# Fitting a Helical Minibinder to a GrpB Family Protein

The site on this GrpB family protein from Actinomycetota posed a problem of mixed chemistry. Aliphatic and aromatic side chains lay among charged groups and loops with exposed backbone, and any polar group that a binder buried would need a partner to replace the water it lost.

Target sequence: MDEPARYPVDGLVAYDDTWPSQFEAARGGLVAVLGPAWTVEHIGSTAVPGLLAKPVIDLAVRIAPDAALAAYDDALASAGWLQVGSSVSSHGVRMRLEGAVRTHIAHFFPAEAWDTAHQHLFVAWLRAHDEDRRRYAELKQTLWADGTWGRTYTAAKGAFVQEVVDRARADLGLPPVSVADKP

The starting binder had 63 residues, arranged as two helices and a C-terminal tail, and could not be placed on the target with confidence.

Starting sequence: QEDDEEAAEEMMEELQAQIEEEQERAEQTDDEEEQEEAEEMLEQLREELLEYFEKDGFTLDFI

Modelled complex:
Amino acid sequence: MDEPARYPVDGLVAYDDTWPSQFEAARGGLVAVLGPAWTVEHIGSTAVPGLLAKPVIDLAVRIAPDAALAAYDDALASAGWLQVGSSVSSHGVRMRLEGAVRTHIAHFFPAEAWDTAHQHLFVAWLRAHDEDRRRYAELKQTLWADGTWGRTYTAAKGAFVQEVVDRARADLGLPPVSVADKP
Amino acid sequence: QEDDEEAAEEMMEELQAQIEEEQERAEQTDDEEEQEEAEEMLEQLREELLEYFEKDGFTLDFI
Repeated sequence: MDEPARYPVDGLVAYDDTWPSQFEAARGGLVAVLGPAWTVEHIGSTAVPGLLAKPVIDLAVRIAPDAALAAYDDALASAGWLQVGSSVSSHGVRMRLEGAVRTHIAHFFPAEAWDTAHQHLFVAWLRAHDEDRRRYAELKQTLWADGTWGRTYTAAKGAFVQEVVDRARADLGLPPVSVADKP
Repeated sequence: QEDDEEAAEEMMEELQAQIEEEQERAEQTDDEEEQEEAEEMLEQLREELLEYFEKDGFTLDFI
């Protein structure tokens, strides 16, 4: 029985020890464009040692106080940070491509949303909780092996991410939030 | 549902192939006008690809 051969270009790979340095290079480039008041942190699966991931470096960027992201549109574009969508409801997103392959995604947050952004909580939880980290790795491998892609893949991951974020927020005494991209 | 996901996946693969083709064209030519045309096409193709990434709910991919 032949397996489906339809894999996305940026398929799942084993954790790569160079991902932290790839993050640091991108962070340095962003700070050079934006200035040191813009905090940049490593998020996503590539920020969790030992976790298989798509080889895409995700960055969370705290917008500097009194700054407007739109004022930096030209500078970010000149540095290769392409705008994704004109109306992301929860935060701004920029992406870098190598050819047609996503290599980096930068997520911009207003300062008032920074401390409770679920993206930070999810990463921190997986770094601290081996069992949930293993559960996530197994879920991703199962979905990938079955040829699951696109919205079905995202939906299946979303339930797990929501479960973990719900636990992390409850642990901090915070009300739940939705992890979905759009309102 | 399944058909919508297959169609989106096929379009993304098609855009990716076109981008690779235009990159090769831009890299292989010595003609400045042809290089400019290929770079303009690449910009258009990348914008179209980014619209697909937005529609796929890419925020969860970084998690």

All structures and binding changes described here were computed, and none was measured. A script chose the replacements, which always refer to the binder.

## 1. E9L and M12G

Modelling suggested that E9L with M12G left binding about as it was in the starting design. Both lay in the first helix, where one removed a charge and the other an entire side chain. Neither design had a reliable pose from which to read contacts, and the starting sequence was retained.

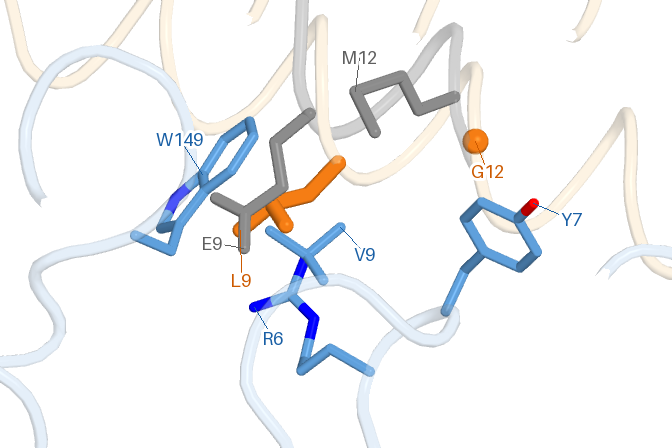
E9L and M12G near target Arg6, Tyr7, Val9 and Trp149, with old side chains gray, new ones orange and target residues blue. Only one of the repeated predictions is pictured each time, with dashes for its possible hydrogen bonds; a bond that most other predictions lack is treated as absent in the text.

## 2. E9R and I19V

For E9R with I19V, predicted binding moved neither up nor down appreciably. Reversing one charge and shortening one branched side chain in the first helix left the binder's position unresolved. Neither replacement was kept.

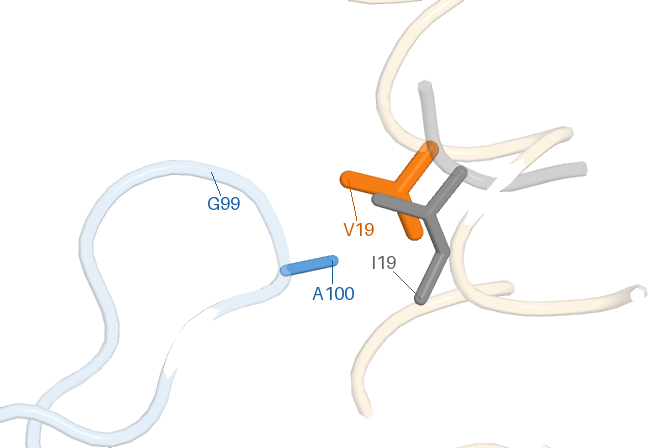
I19V near target Gly99 and Ala100.

## 3. F53Y and T59V

What F53Y and T59V did, in the model, was leave binding essentially unchanged. The second helix gained a hydroxyl group and the tail lost one, but no dependable arrangement emerged. The starting sequence remained the best design so far.

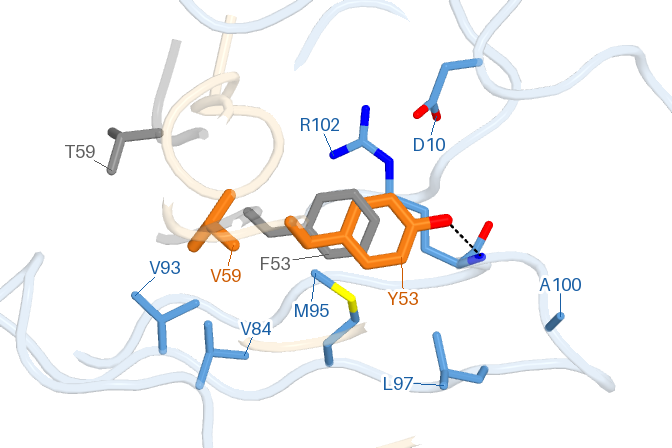
F53Y and T59V near target Val84, Val93, Met95 and Arg102.

## 4. E9V, L50E, F58L and D61Q

Judged against the best design so far, the candidate with E9V, L50E, F58L and D61Q had a looser predicted hold. Its changes spanned both helices and the tail, and included a carboxylate in place of a leucine. With both poses uncertain, contacts could not explain the decline. It was discarded.

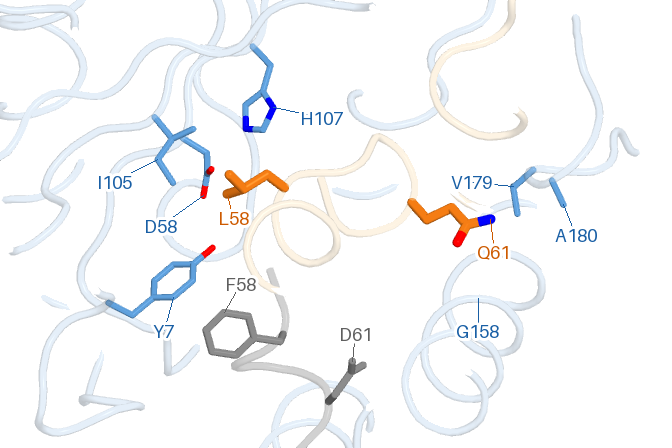
D61Q and F58L near target Tyr7, Asp58, Ile105 and His107, with the old binder laid onto the new pose.

## 5. Q16I and F62N

With Q16I and F62N, the binder was predicted to bind far more tightly, and a credible pose appeared for the first time. Ile16, in the first helix, rested against target Tyr7 and Ala100. In the tail, Asn62 lay against target Lys54, hydrogen-bonded to the backbone of Lys54 and Val56, and formed a main-chain bond with Ser45.

Each side chain plausibly suited its surroundings: a hydrocarbon met nonpolar surface, while an amide supplied hydrogen bonds that a phenyl ring could not. Their separate contributions were unknown, and both were carried forward.

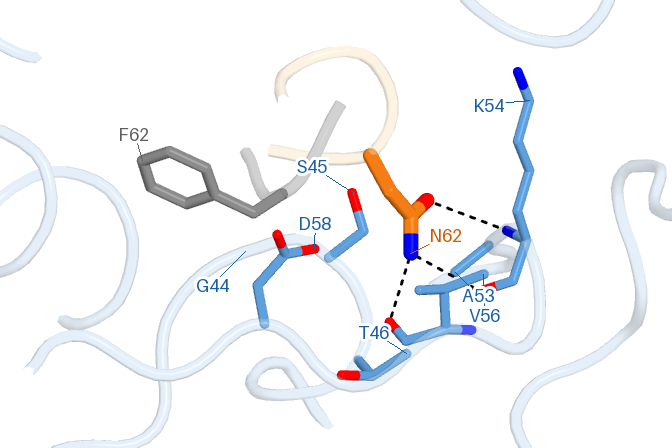
F62N near target Ser45, Lys54 and Val56.

## 6. E9K, R46T, L49Y and F53N

The model suggested that E9K, R46T, L49Y and F53N together loosened binding greatly, and the pose became uncertain. Binder Glu9 had touched target Ala5 and Trp149. On the second helix, Arg46 had reached target Leu97 and Gly99, Leu49 had covered Ala100, and Phe53 had met Tyr7, Met95 and Arg102. Remaking so much of a largely nonpolar face probably spoiled its fit. The previous design stood.

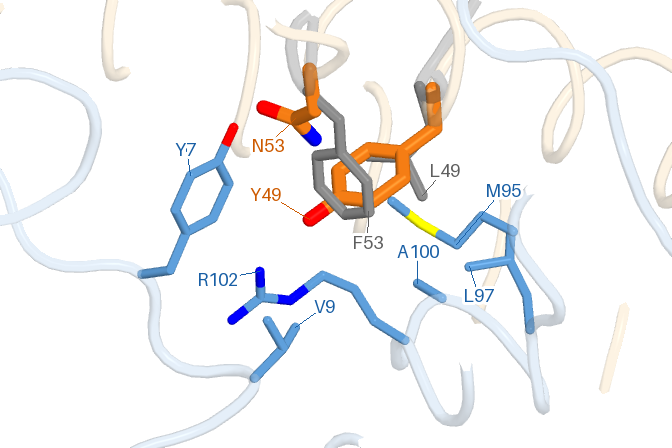
F53N and L49Y near target Tyr7, Met95, Ala100 and Arg102, with the candidate laid onto the earlier pose.

## 7. E9R and T59V

For E9R with T59V, the direction of predicted binding was upward. Binder Arg9 preserved the glutamate's hydrogen bond to the target Ala5 backbone and its contact with Trp149, while its packing shifted from Ala5 to Pro8. Binder Val59 kept the threonine's contact with target Val93 but lost Val84. Elsewhere, binder Met12 and Ile16 gained target Pro8 and Phe58 gained Val9, while Phe53 left Tyr7.

Closer packing on the target's N-terminal loop may explain the gain. Both replacements had appeared in neutral candidates before a pose existed, so their value seemed to depend on context. Both were kept.

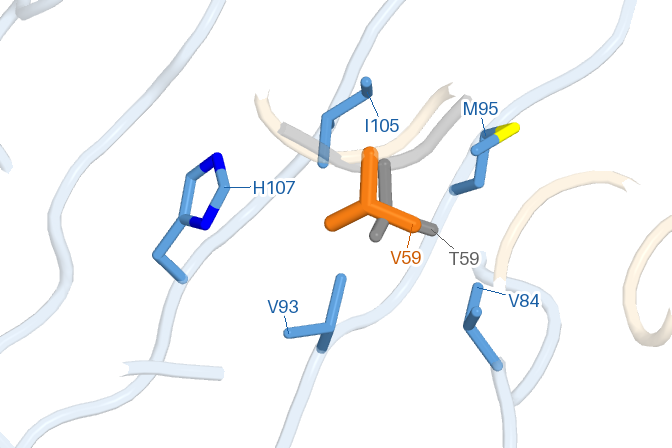
T59V near target Val84, Val93 and Met95.

## 8. E5L, R46K, L49N and L50F

The effect of E5L, R46K, L49N and L50F was to reduce predicted binding sharply, leaving no trustworthy pose. Binder Glu5 had touched target Trp149 and hydrogen-bonded to Thr152, while Leu50 had fitted among target Leu82, Val84, Met95 and Leu97. A rigid ring may have crowded that patch, although the shorter reach of binder Lys46 or the polarity of Asn49 could also have mattered. None was retained.

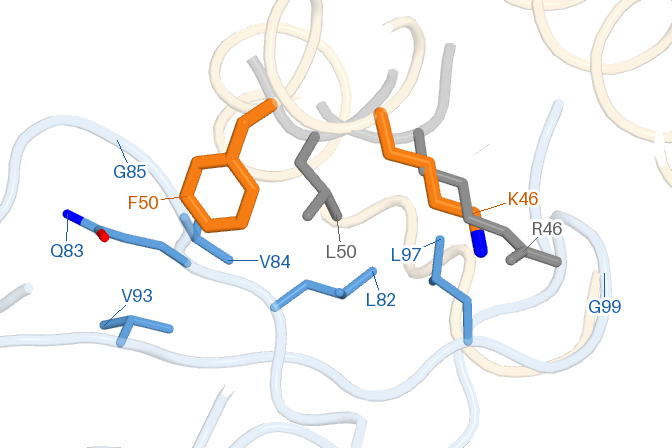
L50F and R46K near target Leu82, Val84, Leu97 and Gly99, with the candidate laid onto the earlier pose.

## 9. M12I and F53L

Compared with the best design so far, the M12I and F53L candidate had a far weaker modelled grip and could no longer be placed reliably. Binder Met12 had lain on target Pro8, and Phe53 against Val9, Met95 and Arg102. Both replacements remained hydrophobic, which suggested that shape mattered: isoleucine lacks methionine's flexible reach, and leucine lacks a broad aromatic face. The pair was dropped.

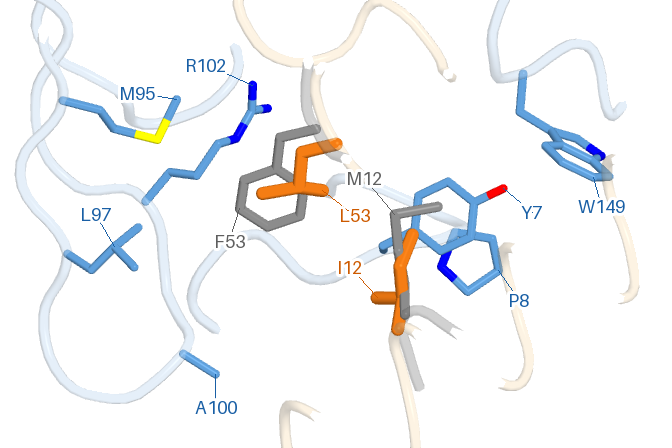
F53L and M12I near target Pro8, Met95, Arg102 and Trp149.

## 10. L49F and V59I

As for L49F with V59I, the binder was expected to bind much more loosely, and its pose was again unresolved. Binder Leu49 had rested on target Ala100, and Val59 on Val93. Both replacements added bulk, perhaps more than one of these contacts could accommodate. Neither was adopted.

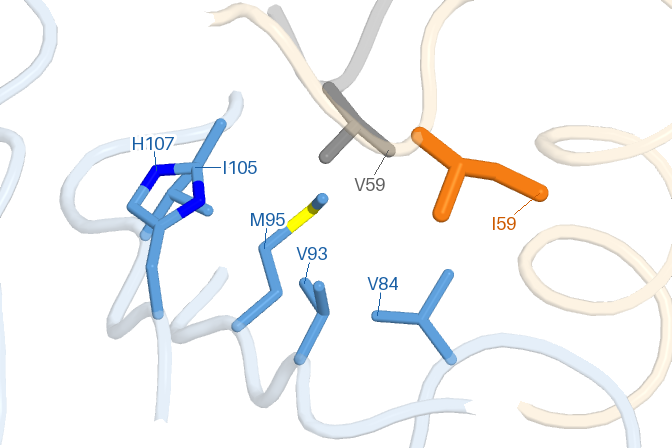
V59I near target Val84, Val93, Ile105 and His107.

## 11. D4E, E5D, E13M and L60N

The modelled complex suggested that D4E, E5D, E13M and L60N tightened binding. Binder Glu13 had only grazed the target's N-terminal loop, whereas Met13 lay along Arg6, Tyr7 and Pro8. A flexible, uncharged side chain is cheaper to bury than a carboxylate, making this a plausible but unproven source of the gain.

The other changes added little visible contact. Binder position 4 stayed clear of the target, Asp5 lost the bond to target Thr152 and only brushed Trp149, and Asn60 gave up target Pro183 for glancing contacts. All four entered the best design so far.

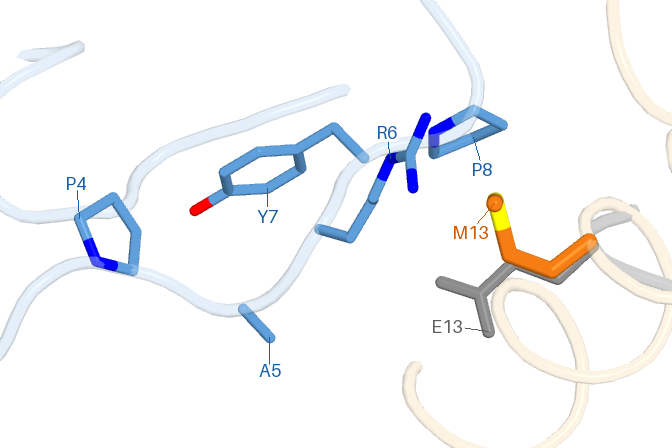
E13M near target Arg6, Tyr7 and Pro8.

## 12. E10R and Q23L

With E10R and Q23L, predicted binding went steeply downward. Binder position 10 had no lasting target contact before or after, and position 23 lost only a faint touch on target Gly99, so direct contacts did not explain the result. The first helix may have shifted: its Arg9 gained a salt bridge to target Asp10 but left Trp149, while its Met12 lost both Pro8 and Trp149. The candidate was set aside.

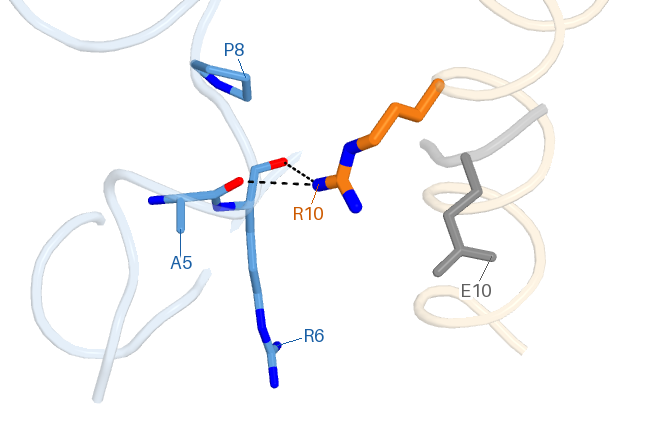
E10R near target Ala5, Arg6 and Pro8, with the old binder laid onto the new pose.

## 13. D5S, R46A, E51Q and F58E

What D5S, R46A, E51Q and F58E did was cut predicted binding substantially. Binder Phe58 had nestled among target Pro8, Val9, Trp149 and Gly150. Glu58 lost all that packing, although it formed a salt bridge with target Arg102. Binder Ala46 lost the arginine's hydrogen bond to the target Gly99 backbone and scarcely reached Leu82 and Leu97, while positions 5 and 51 remained peripheral. The new ion pair apparently could not repay these losses, and nothing was carried forward.

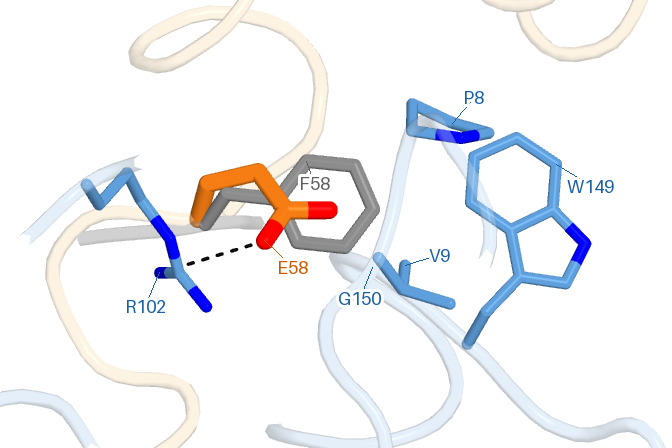
F58E near target Pro8, Val9, Arg102 and Trp149.

## 14. E10R and F58A

Against the best design so far, the E10R and F58A candidate's computed hold was looser. Binder Arg10 again stayed clear of the target. Ala58 kept the main-chain bond to target Arg102 and touched Tyr7, but a methyl group could not cover the ring's former partners. Binder Asp61 also came near the like-charged target Asp10. Lost aromatic packing was a likely cause, though E10R could not be excluded. Both were rejected.

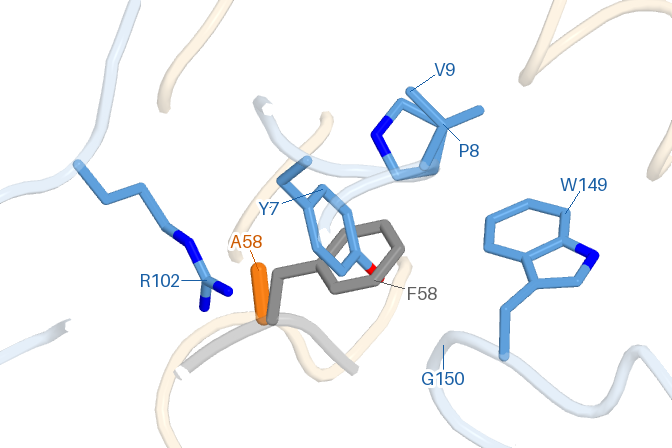
F58A near target Tyr7, Pro8, Arg102 and Trp149.

## 15. R46Q, E51K, K55M and I63Q

Carrying R46Q, E51K, K55M and I63Q, the binder was predicted to bind far less tightly. Binder Gln46 retained target Leu97 and the Gly99 bond but lost Leu82. Lys51 lost a marginal contact with target Ser86, and Met55 no longer made the main-chain bond to target Arg151. At the binder's terminus, Gln63 traded packing on target Asp58 for hydrogen bonds with His118 and Tyr136. The added bonds apparently did not compensate, and the candidate was not kept.

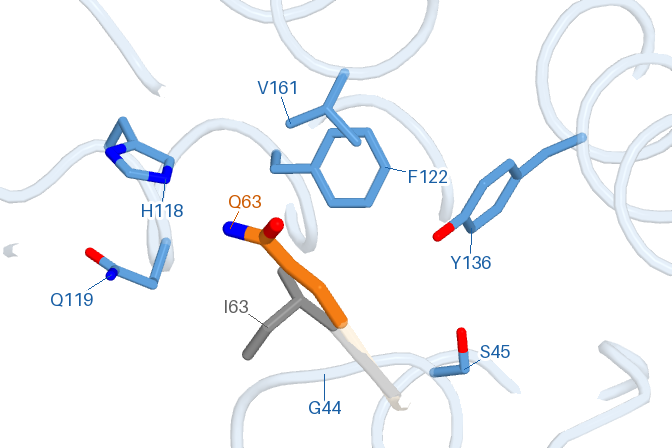
I63Q near target Ser45, His118 and Tyr136.

## 16. R9F and E47H

Modelling indicated that R9F with E47H made no appreciable difference to binding. Binder Phe9 kept target Trp149 and added Arg6, Tyr7 and Pro8, while position 47, on the second helix, remained out of contact. Binder Ile16 lost target Pro8, so packing may have been partly redistributed. The best design so far was unchanged.

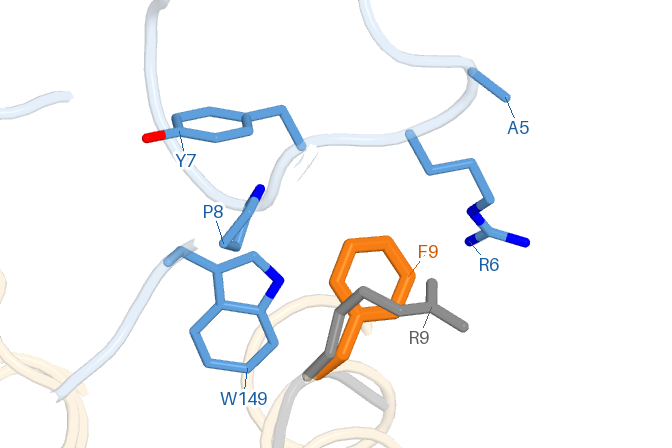
R9F near target Arg6, Tyr7, Pro8 and Trp149.

## 17. L49Y and L50Q

For L49Y with L50Q, the predicted change was strongly downward, with no dependable pose remaining. Binder Leu49 had covered target Ala100, and Leu50 had met Leu82, Met95 and Leu97. A bulky phenol and a polar amide were probably poor substitutes on this nonpolar surface. Both leucines were retained.

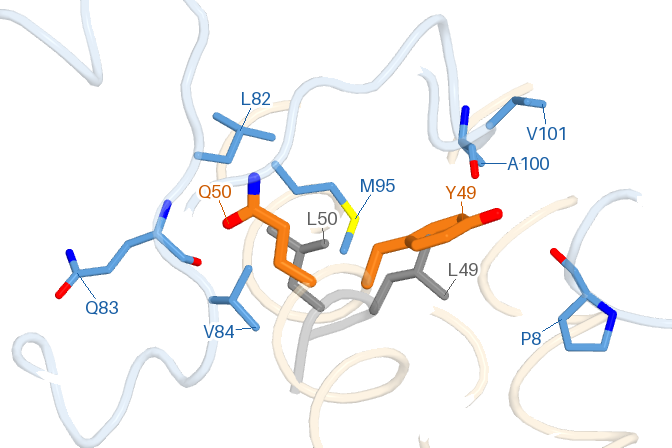
L49Y and L50Q near target Leu82, Met95 and Ala100, with the candidate laid onto the earlier pose.

## 18. I16V and E47L

The effect of I16V and E47L was to reduce computed binding. Binder Val16 kept target Ala100 but exchanged Pro8 for Tyr7, and Leu47 only skimmed target Gln83. Binder Met13 also lost target Pro8, while Phe53 moved from Val9 to Pro8. Removing one carbon at position 16 may have unsettled this shared packing. Neither replacement was kept.

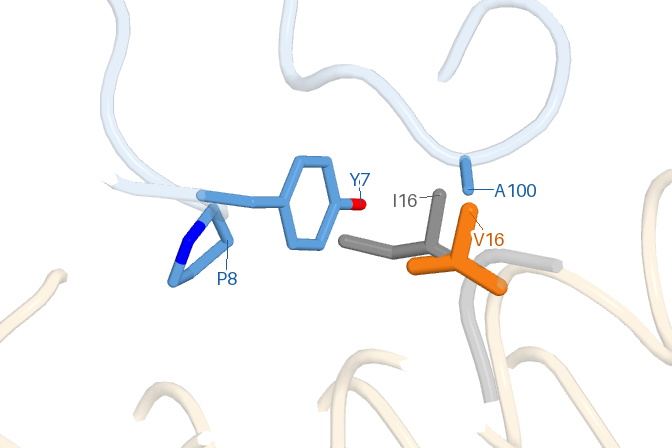
I16V near target Tyr7, Pro8 and Ala100.

## What the target wants from a binder

Candidate 11 was the best overall, with a confidently modelled interface and far stronger predicted binding than the start. It carried D4E, E5D, E9R, E13M, Q16I, T59V, L60N and F62N.

Final sequence: QEDEDEAAREMMMELIAQIEEEQERAEQTDDEEEQEEAEEMLEQLREELLEYFEKDGFVNDNI

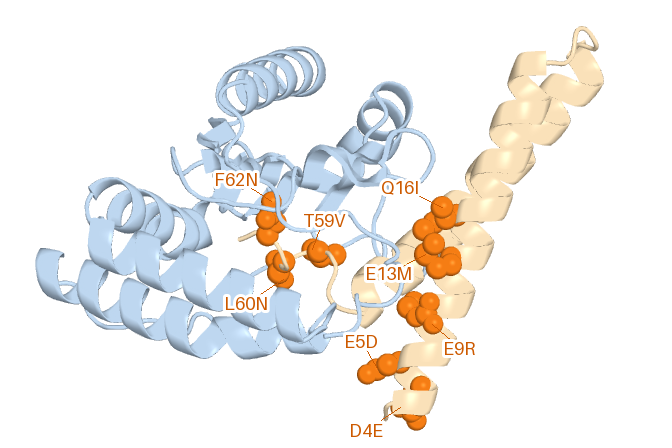
The final complex, with the target pale blue, the binder pale orange and side chains differing from the start shown as orange spheres.

Because replacements always came in groups, preferences at single positions remained inferences. On the binder's first helix, the predictions favored nonpolar Met12, Met13 and Ile16 around target Pro8, with arginine or phenylalanine at position 9 beside target Trp149. On the second helix, they favored the long Arg46 reaching the target Gly99 backbone, leucines at 49 and 50 against target Ala100 and the Leu82, Met95 and Leu97 patch, and aromatic Phe53 beside target Val9, Met95 and Arg102.

In the binder's tail, they favored the Phe58 ring against target Pro8, Val9 and Trp149, and compact Val59 against target Val93. Polar recognition completed the modelled interface, with binder Asp61 forming salt bridges to target Lys54 and Arg102, and the Asn62 amide bonding to target backbone.

The predictions argued against shortening Arg46, removing the ring of Phe53 or Phe58, enlarging Leu49 or Leu50 or making them polar, and giving up well-fitted packing for an extra salt bridge or hydrogen bond.